Variants of a helical minibinder against ribosomal protein bL9

The target was bL9, a protein of the large ribosomal subunit, from Chloroflexota. The site lay along its long helix and extended onto a neighbouring pair of strands and the turn between them.

Target sequence: MKILLLQNVKGLGKAGDVREVADGYARNYLIPRGMAVPATPSNLRKAEHQKRIEEEKMKRLAEDAQALAEAISNLTLTFRVKAGEKDKLFGSITNADIALALERELGRPFNKHKIELEEPIKQLGMYNVPIKLMPGLVSEVRVVVEREG

Starting binder, 68 residues in three helices: NYLIAIFMAIFAHILDRQLARASGRAARRRVRANRRELDESMAELAREPDGGQQLFRMVRHLLFGHHQ

Predicted starting complex, target first:
């Protein structure tokens, strides 16, 4: 029986593959579990249509993620803080502080663990802080730390 | 899964451009590490029965936070 796989099946194939299998294996295991459908012309057309829809959705999401990375790279986060001698802060600026500032600028929550700050910022100055948005998509935000008043 | 392949194609292209523009050893090392992480993460998703849907959810969460 020819079947169209709807998901990866170990030892058999990947989603979208057409395979010839024993009728019992198809009817009693694969099909009832939603892992495959009979490879009829109608089912093949439906799968191709659904594949195109999903591909377009993924493309739009990936392009939007890239646009977010560019928007972040165009941001400058300014922190005005109290500082002592030699431009040292009395406190520090942490990845949590940067995440909150990003949230205010972008209007959406931002996970502080995606901010790759090796150690808290303890001096005035300008910093380019890497933002790991997801695997393979890293942006940078400019952080300016100025003396308060 | 074709969804994972599409995502990889887009982001591999982005990383290749970043590598071509990278100035210095530290910047190039960072881009190469990001590419390795992309490859590893997508390979893990490809082994999951629902890997493409997991990737959809990951990108949607990045873009919209707790909204679906």
């Amino acid at each position: 029986m020819k079947i169209l796989l709807l998901q990866n099946v170990k030892g058999l194939g990947k989603a979208g593959d057409v395979r010839e299998v024993a009728d019992g294996y198809a009817r009693n295991y694969l099909i009832p579990r939603g892992m495959a459908v009979p490879a009829t012309p109608s089912n093949l057309r439906k799968a191709e249509h659904q594949k195109r829809i999903e591909e377009e959705k993924m493309k739009r999401l990936a392009e939007d993620a890239q646009a977010l990375a560019e928007a972040i790279s165009n941001l400058t986060l300014t922190f005005r803080v109290k500082a002592g001698e030699k431009d040292k802060l009395f406190g520090s600026i942490t990845n949590a502080d940067i995440a909150l500032a990003l949230e205010r600028e972008l209007g959406r929550p931002f996970n502080k663990h995606k901010i790759e700050l090796e150690e808290p910022i303890k001096q005035l100055g300008m910093y380019n802080v890497p933002i790991k948005l997801m695997p393979g998509l890293v942006s940078e935000v400019r952080v300016v730390v100025e003396r308060e008043g | 899964n074709y969804l994972i392949a599409i995502f990889m194609a887009i982001f591999a292209h982005i990383l290749d451009r970043q590598l071509a523009r990278a100035s210095g050893r530290a910047a190039r090392r960072r881009v190469r590490a990001n590419r390795r992480e992309l490859d590893e993460s997508m390979a893990e998703l490809a082994r999951e029965p629902d890997g493409g849907q997991q990737l959809f959810r990951m990108v949607r969460h990045l873009l919209f936070g707790h909204h679906q």

In the starting model, binder helices 1 and 3 lay against the target helix from Lys51 to Leu68, and helix 2 covered the target segment from Lys132 to Glu140. All structures and binding effects described here, however plausible, were predicted and not measured.

Trial 1. I14V ranked lower than the starting design. Ile14, in binder helix 1, had rested against target Gln66; valine kept that contact and also reached Leu137. Elsewhere, binder Phe7 lost target Met134 and binder Leu55 lost target Met58, so the shorter side chain may have shifted the binder at the expense of hydrophobic packing.

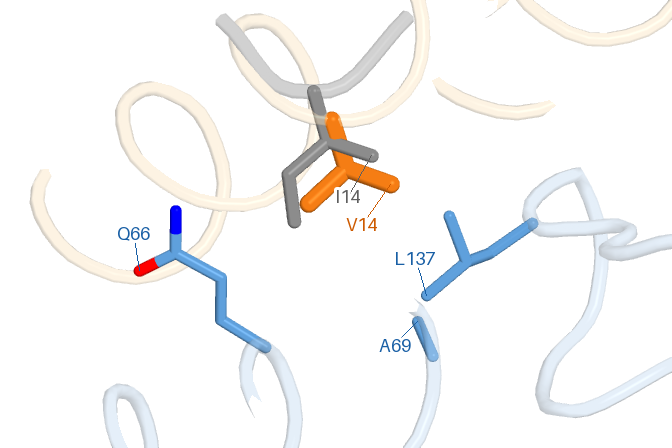
I14V near target Gln66, Ala69 and Leu137, with the old binder laid onto the new pose, the old side chain gray, the new one orange and target residues blue. Here and below, any dashes link polar atoms that lie close in one sampled model; the text goes by what most predictions agree on, which may be fewer bonds.

Trial 2. F56R ranked about level with the start, which was retained. In binder helix 3, Phe56 had covered target Lys57, Met58 and Leu61, and arginine still met Met58 and Leu61. Its long aliphatic stem probably replaced enough of the ring's surface.

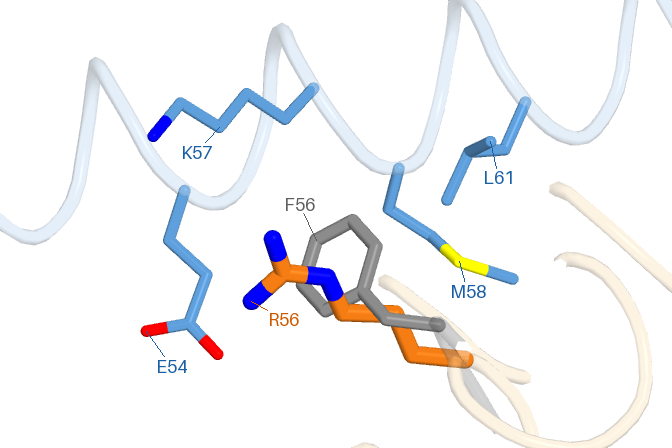
F56R beside target Glu54, Lys57, Met58 and Leu61.

Trial 3. L3I+Q53K+R60N ranked lower than the start. Binder Leu3 in helix 1 had contacted target Glu54, Glu55 and Met58, while in helix 3 Gln53 had grazed target Glu54 and Arg60 had leaned on target Leu61. The variant could not be placed reliably on the target, leaving no new contacts from which to apportion the loss.

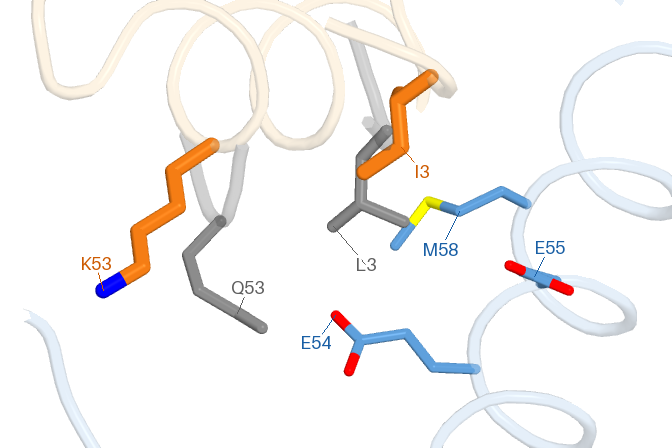
L3I and Q53K with target Glu54, Glu55 and Met58.

Trial 4. With L63A, the design ranked lower than the start. Leu63, late in binder helix 3, had sat among target Leu61, Asp64, Ala65 and Leu68, with a backbone hydrogen bond to target Arg108. The variant's binding geometry was uncertain, but a methyl group was probably too small to fill that largely nonpolar patch.

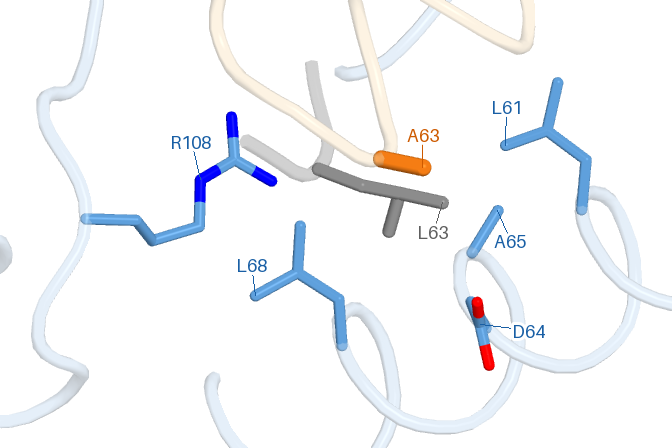
L63A among target Leu61, Asp64, Ala65, Leu68 and Arg108.

Trial 5. L3N+E37D+L55W also ranked lower than the start. Binder Leu3 and Leu55 had both touched target Met58, and Glu37 in helix 2 had formed a salt bridge with target Lys132. The mutations put a polar amide and a bulky indole in place of the leucines and shortened the acid's reach. Any of these could have hurt, and no dependable model of the complex emerged.

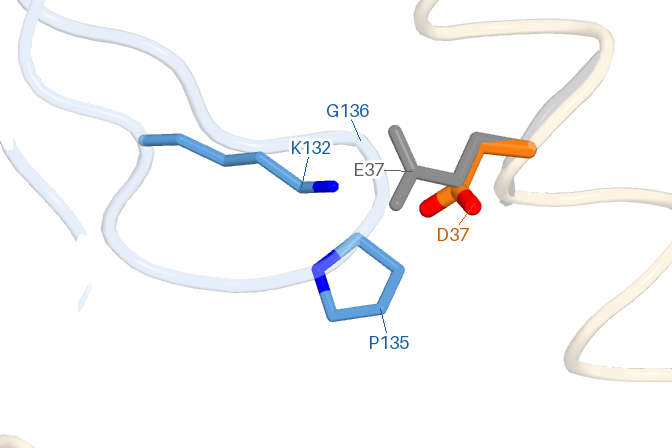
E37D near target Lys132, Pro135 and Gly136, with the variant laid onto the earlier design's pose.

Trial 6. L38F ranked higher than the start and became the best design so far. Both side chains, in binder helix 2, lay against target Gly136. Glycine leaves the backbone exposed, and a flat ring may have covered it better. Helix 1 also gained contacts: binder Ile6 reached target Lys59, Phe11 reached target Gln66, and Gln18 hydrogen-bonded to the backbone of target Val138.

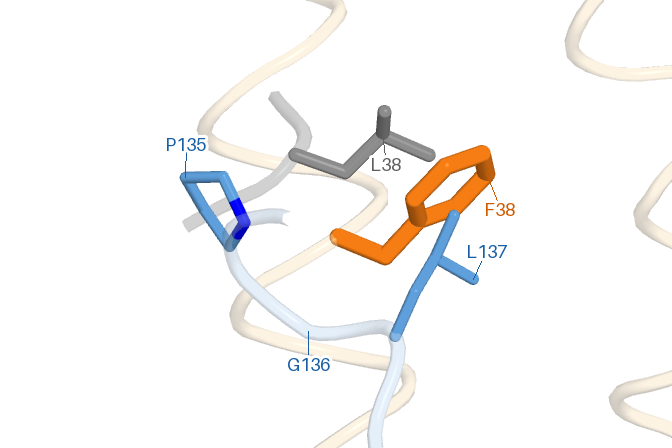
L38F beside target Pro135, Gly136 and Leu137.

Trial 7. F7I+L15P+R30K ranked far lower than the L38F design. Binder Phe7 had spanned target Met58, Ala62 and Met134, whereas isoleucine reached only Ala62. Binder Pro15 kept leucine's contact with target Leu137, and Lys30 gave up a marginal one with target Glu140. The early turns of helix 1 lost contacts too. Removing the ring and placing a proline within the helix were both plausible causes.

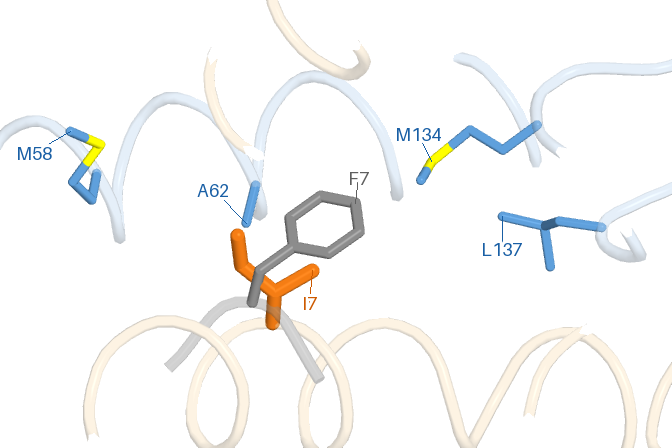
F7I with target Met58, Ala62, Met134 and Leu137.

Trial 8. The pair I10T+L62Y ranked lower than the best design so far. In binder helix 1, Thr10 kept target Ala62 and Gln66 but lost Lys59. In helix 3, Tyr62 kept target Met134 but exchanged Leu68 and Leu133 for Lys114 and Pro135, and neighbouring binder Leu63 left target Leu61 and Asp64. The phenol may have fitted poorly in leucine's hydrophobic recess, although the more polar threonine could have contributed.

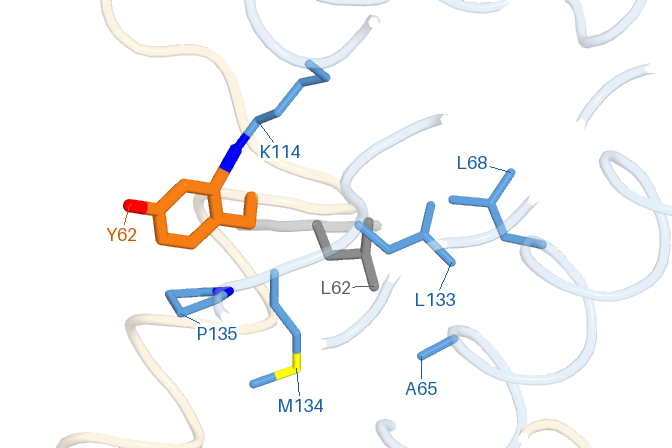
L62Y among target Leu68, Lys114, Leu133, Met134 and Pro135.

Trial 9. E37S ranked lower than the best design so far. Binder Glu37 had paired with target Lys132 while lying across Pro135 and Gly136; serine only brushed Gly136. The charge pairing and the packing disappeared together, so either loss could have accounted for the drop.

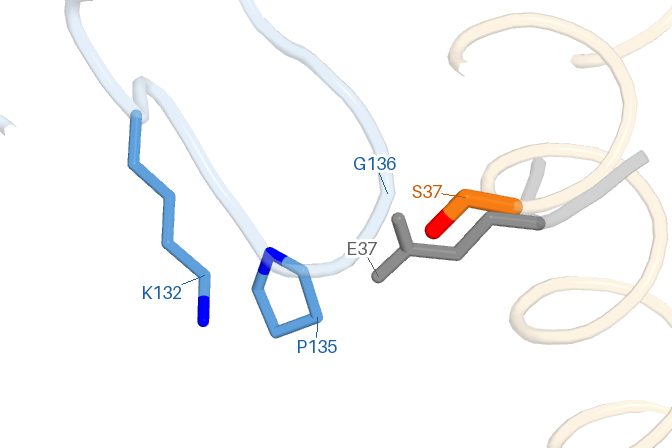
E37S near target Lys132, Pro135 and Gly136.

Trial 10. R17K+G65N gave a lower rank than the best design so far. In binder helix 1, Lys17 preserved arginine's salt bridge with target Glu70. Asn65, in the loop after helix 3, made a faint new contact with target Pro109, and binder Met58 lost target Met134. These small changes did not clearly explain the result.

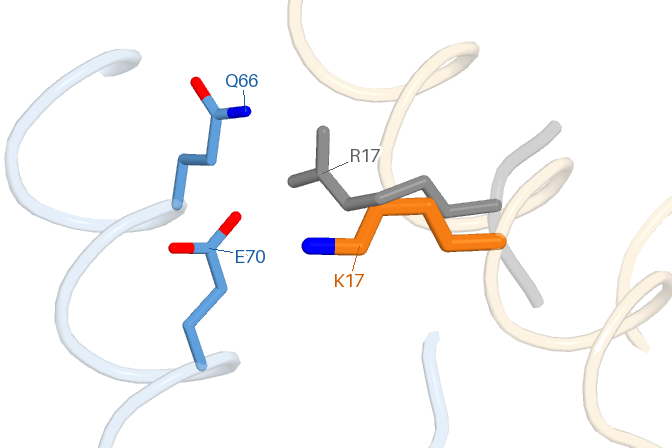
R17K with target Gln66 and Glu70.

Trial 11. M58Y+L62D ranked far lower than the best design so far. In binder helix 3, Met58 had lain on target Met134 and Pro135, and Leu62 on target Leu68, Leu133 and Met134. The variant had no trustworthy bound arrangement. Burying a carboxylate among those nonpolar residues would be expected to weaken binding, though the tyrosine's share was unknown.

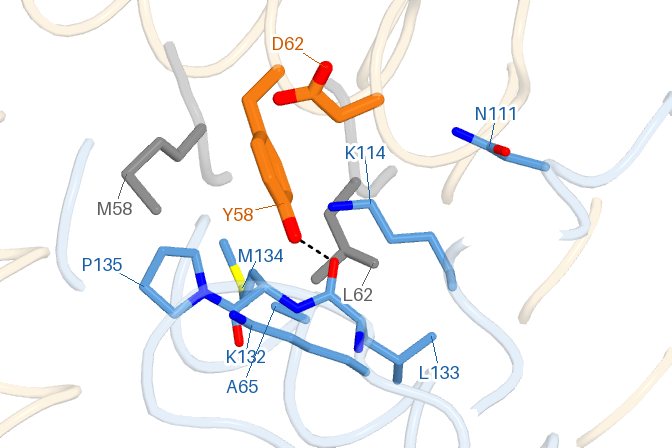
M58Y and L62D near target Ala65, Lys114, Leu133, Met134 and Pro135.

Trial 12. F11I+H13P ranked higher than the L38F design, and both helix 1 mutations were carried forward. Binder Phe11 had touched target Ala62, Ala65, Gln66 and Leu137; isoleucine kept Gln66 and Leu137. Binder His13 had only skimmed target Gln66, and proline made no lasting contact. Binder Ile10 gained target Glu63, while helix 3 lost some packing. A smaller residue at 11 or a proline-induced bend may have reseated helix 1, but the contacts offered no clear reason for the gain.

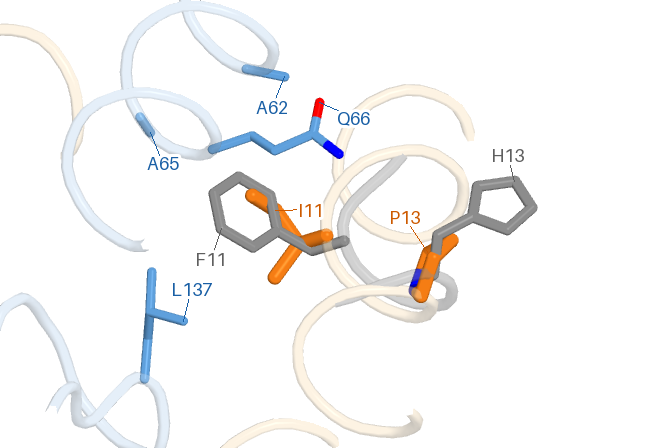
F11I and H13P with target Ala62, Ala65, Gln66 and Leu137.

Trial 13. I10V left the rank about unchanged from the new best design so far and was not kept. Binder Val10 lost target Lys59 but still met Ala62, Glu63 and Gln66, suggesting that a smaller branched hydrophobe supplied most of the useful packing.

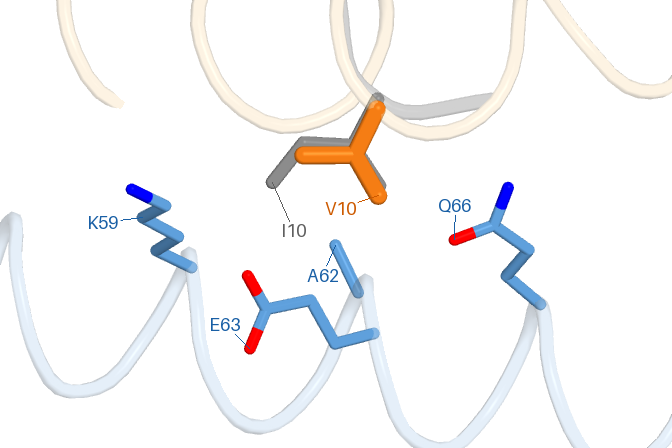
I10V beside target Lys59, Ala62, Glu63 and Gln66.

Trial 14. With D16R+M58A, the design ranked far lower than the best design so far. Binder Asp16 had made no stable contact with the target, whereas binder Met58 had rested on target Pro135. The variant's position on the target was unresolved. Loss of the methionine's packing was the more direct explanation, but the charge reversal in helix 1 could also have disturbed the binder.

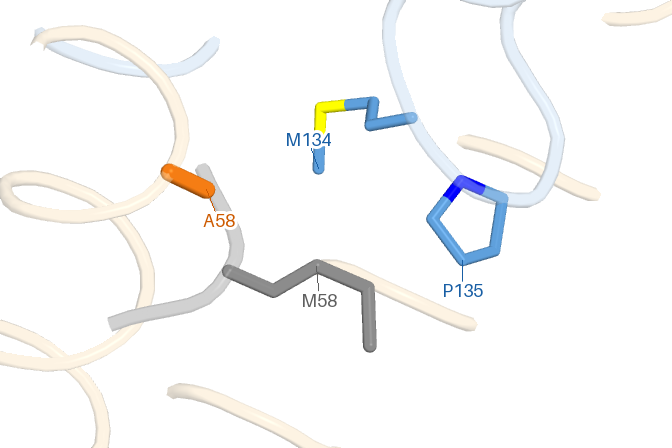
M58A near target Met134 and Pro135.

Trial 15. L3I+I11Y ranked far lower than the best design so far. Binder Ile3 kept target Met58 but lost Glu54. Binder Tyr11 retained target Gln66 and Leu137, added Ala65, and hydrogen-bonded to the backbone of Ala65 and Gln66. Elsewhere, binder Ile6 left target Met58 and Asn34 left target Gly136. A helical backbone is already hydrogen-bonded internally, so the new bonds may not have repaid the cost of fitting a bulky, polar ring against it.

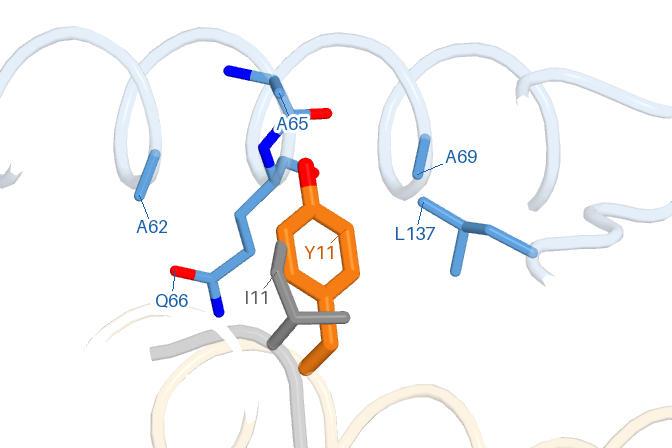
I11Y among target Ala62, Ala65, Gln66, Ala69 and Leu137.

Trial 16. Y2P+L3I+L15F ranked higher and replaced the best design so far. Binder Tyr2 had contacted target Lys51 and Glu55 and hydrogen-bonded to Glu54, while proline made only glancing contacts. Binder Ile3 added target Glu55 to Glu54 and Met58, and Phe15 settled on target Gly136, which leucine had scarcely reached. Proline is well tolerated at the start of a helix, and another ring over the glycine turn may have helped, but the contributions were not separated.

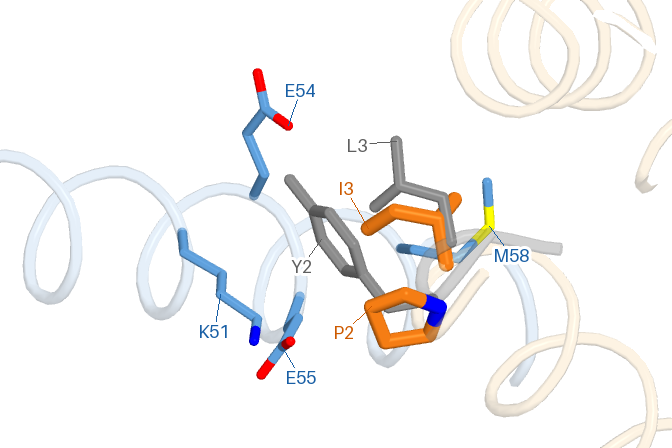
L3I and Y2P with target Lys51, Glu54, Glu55 and Met58.

Trial 17. I3L+F56I ranked about the same as the trial 16 design, which stayed in place. Binder Leu3 met target Glu54, Glu55 and Met58 just as isoleucine had, and binder Ile56 matched phenylalanine's contacts with target Lys57, Met58 and Leu61. Both positions appeared tolerant, which suggested that the lower ranks in trials 3 and 15 owed more to the mutations accompanying L3I.

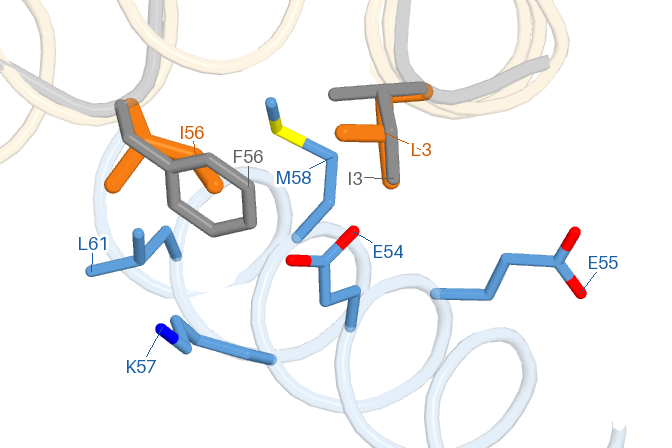
F56I and I3L beside target Glu54, Glu55, Lys57, Met58 and Leu61.

Trial 18. R21Y+E37I roughly tied with the best design so far and was not carried forward. In binder helix 1, Tyr21 lost arginine's salt bridge with target Glu70. Binder Ile37 lost the bridge to target Lys132 but still covered Pro135 and Gly136, and helix 3 gained contacts with target Leu68 and Met134. Set beside E37S, this suggested that packing at position 37 mattered more than charge, although compensation elsewhere remained possible.

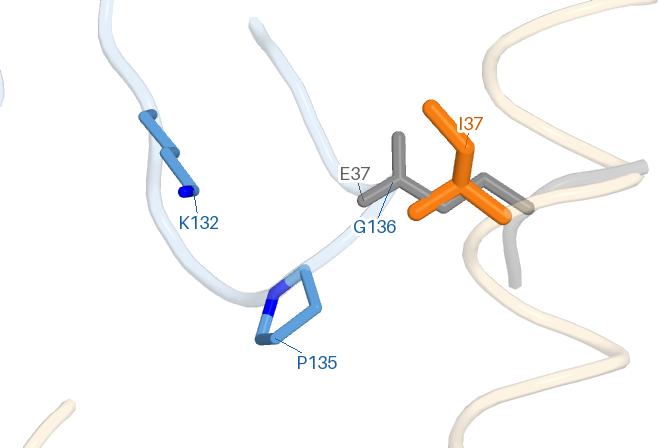
E37I near target Lys132, Pro135 and Gly136.

Trial 19. F7Y+L55F+G65Q ranked far lower than the best design so far. Binder Tyr7 kept target Met58 and Ala62 but traded Met134 for Lys59. In helix 3, Phe55 met target Ala62 and Met134, both previously touched by binder Phe7, in place of target Met58. Binder Gln65 just grazed target Pro109 and Asn111, and binder Ile3 and Ile6 lost contacts. The enlarged side chains at 7 and 55 may have competed for space and displaced the start of helix 1.

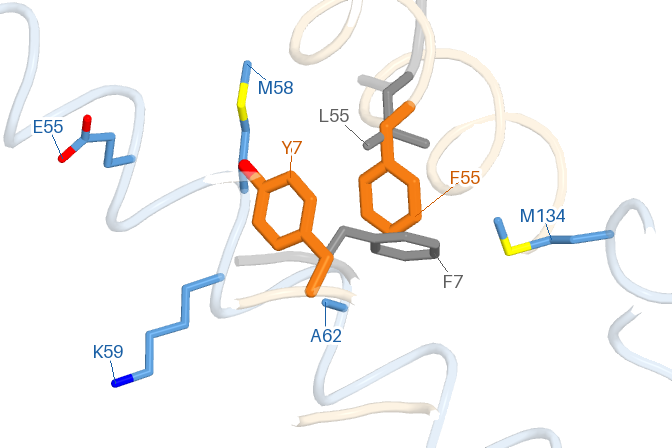
F7Y and L55F with target Glu55, Met58, Lys59, Ala62 and Met134.

The best design overall came from trial 16. It carried Y2P+L3I+F11I+H13P+L15F+L38F, ranked far higher than the start, and had a confidently predicted interface.

Final sequence: NPIIAIFMAIIAPIFDRQLARASGRAARRRVRANRREFDESMAELAREPDGGQQLFRMVRHLLFGHHQ

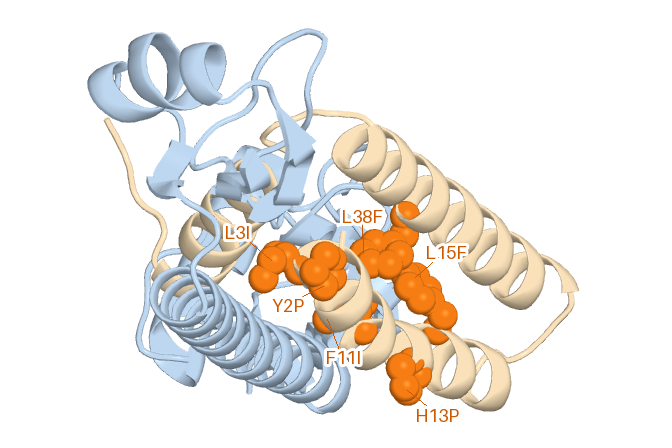
The whole final complex, with the target pale blue, the binder pale orange and the side chains that differ from the start as orange spheres.

The predictions favored a mostly hydrophobic binder face along the target's long helix. Binder Phe7 bridged target Met58, Ala62 and Met134, flanked by isoleucines at binder positions 3, 6, 10, 11 and 14. Leucine served about as well at 3 and valine at 10, but position 14 preferred isoleucine to valine. In binder helix 3, Leu55, Met58, Val59, Leu62 and Leu63 supplied nonpolar packing, while position 56 accepted phenylalanine, arginine or isoleucine.

Over the turn at target Gly136, the predictions favored flat rings: phenylalanine at binder position 38, the only gain traced to a single mutation, and possibly at 15. Position 37 appeared to need enough side chain to cover target Pro135 and Gly136. Binder Arg17 and Arg21 paired with target Glu70, and binder Glu37 with target Lys132, though the bridges from 21 and 37 seemed replaceable.

The predictions disfavored shrinking binder position 63 to alanine or 37 to serine. Combined mutations gave less certain warnings against tyrosine at 7 or 11, isoleucine at 7, large rings at 55, alanine or tyrosine at 58, and aspartate or tyrosine at 62. Proline appeared in higher-ranked designs at the peripheral positions 2 and 13, but in a far lower one at the target-facing position 15.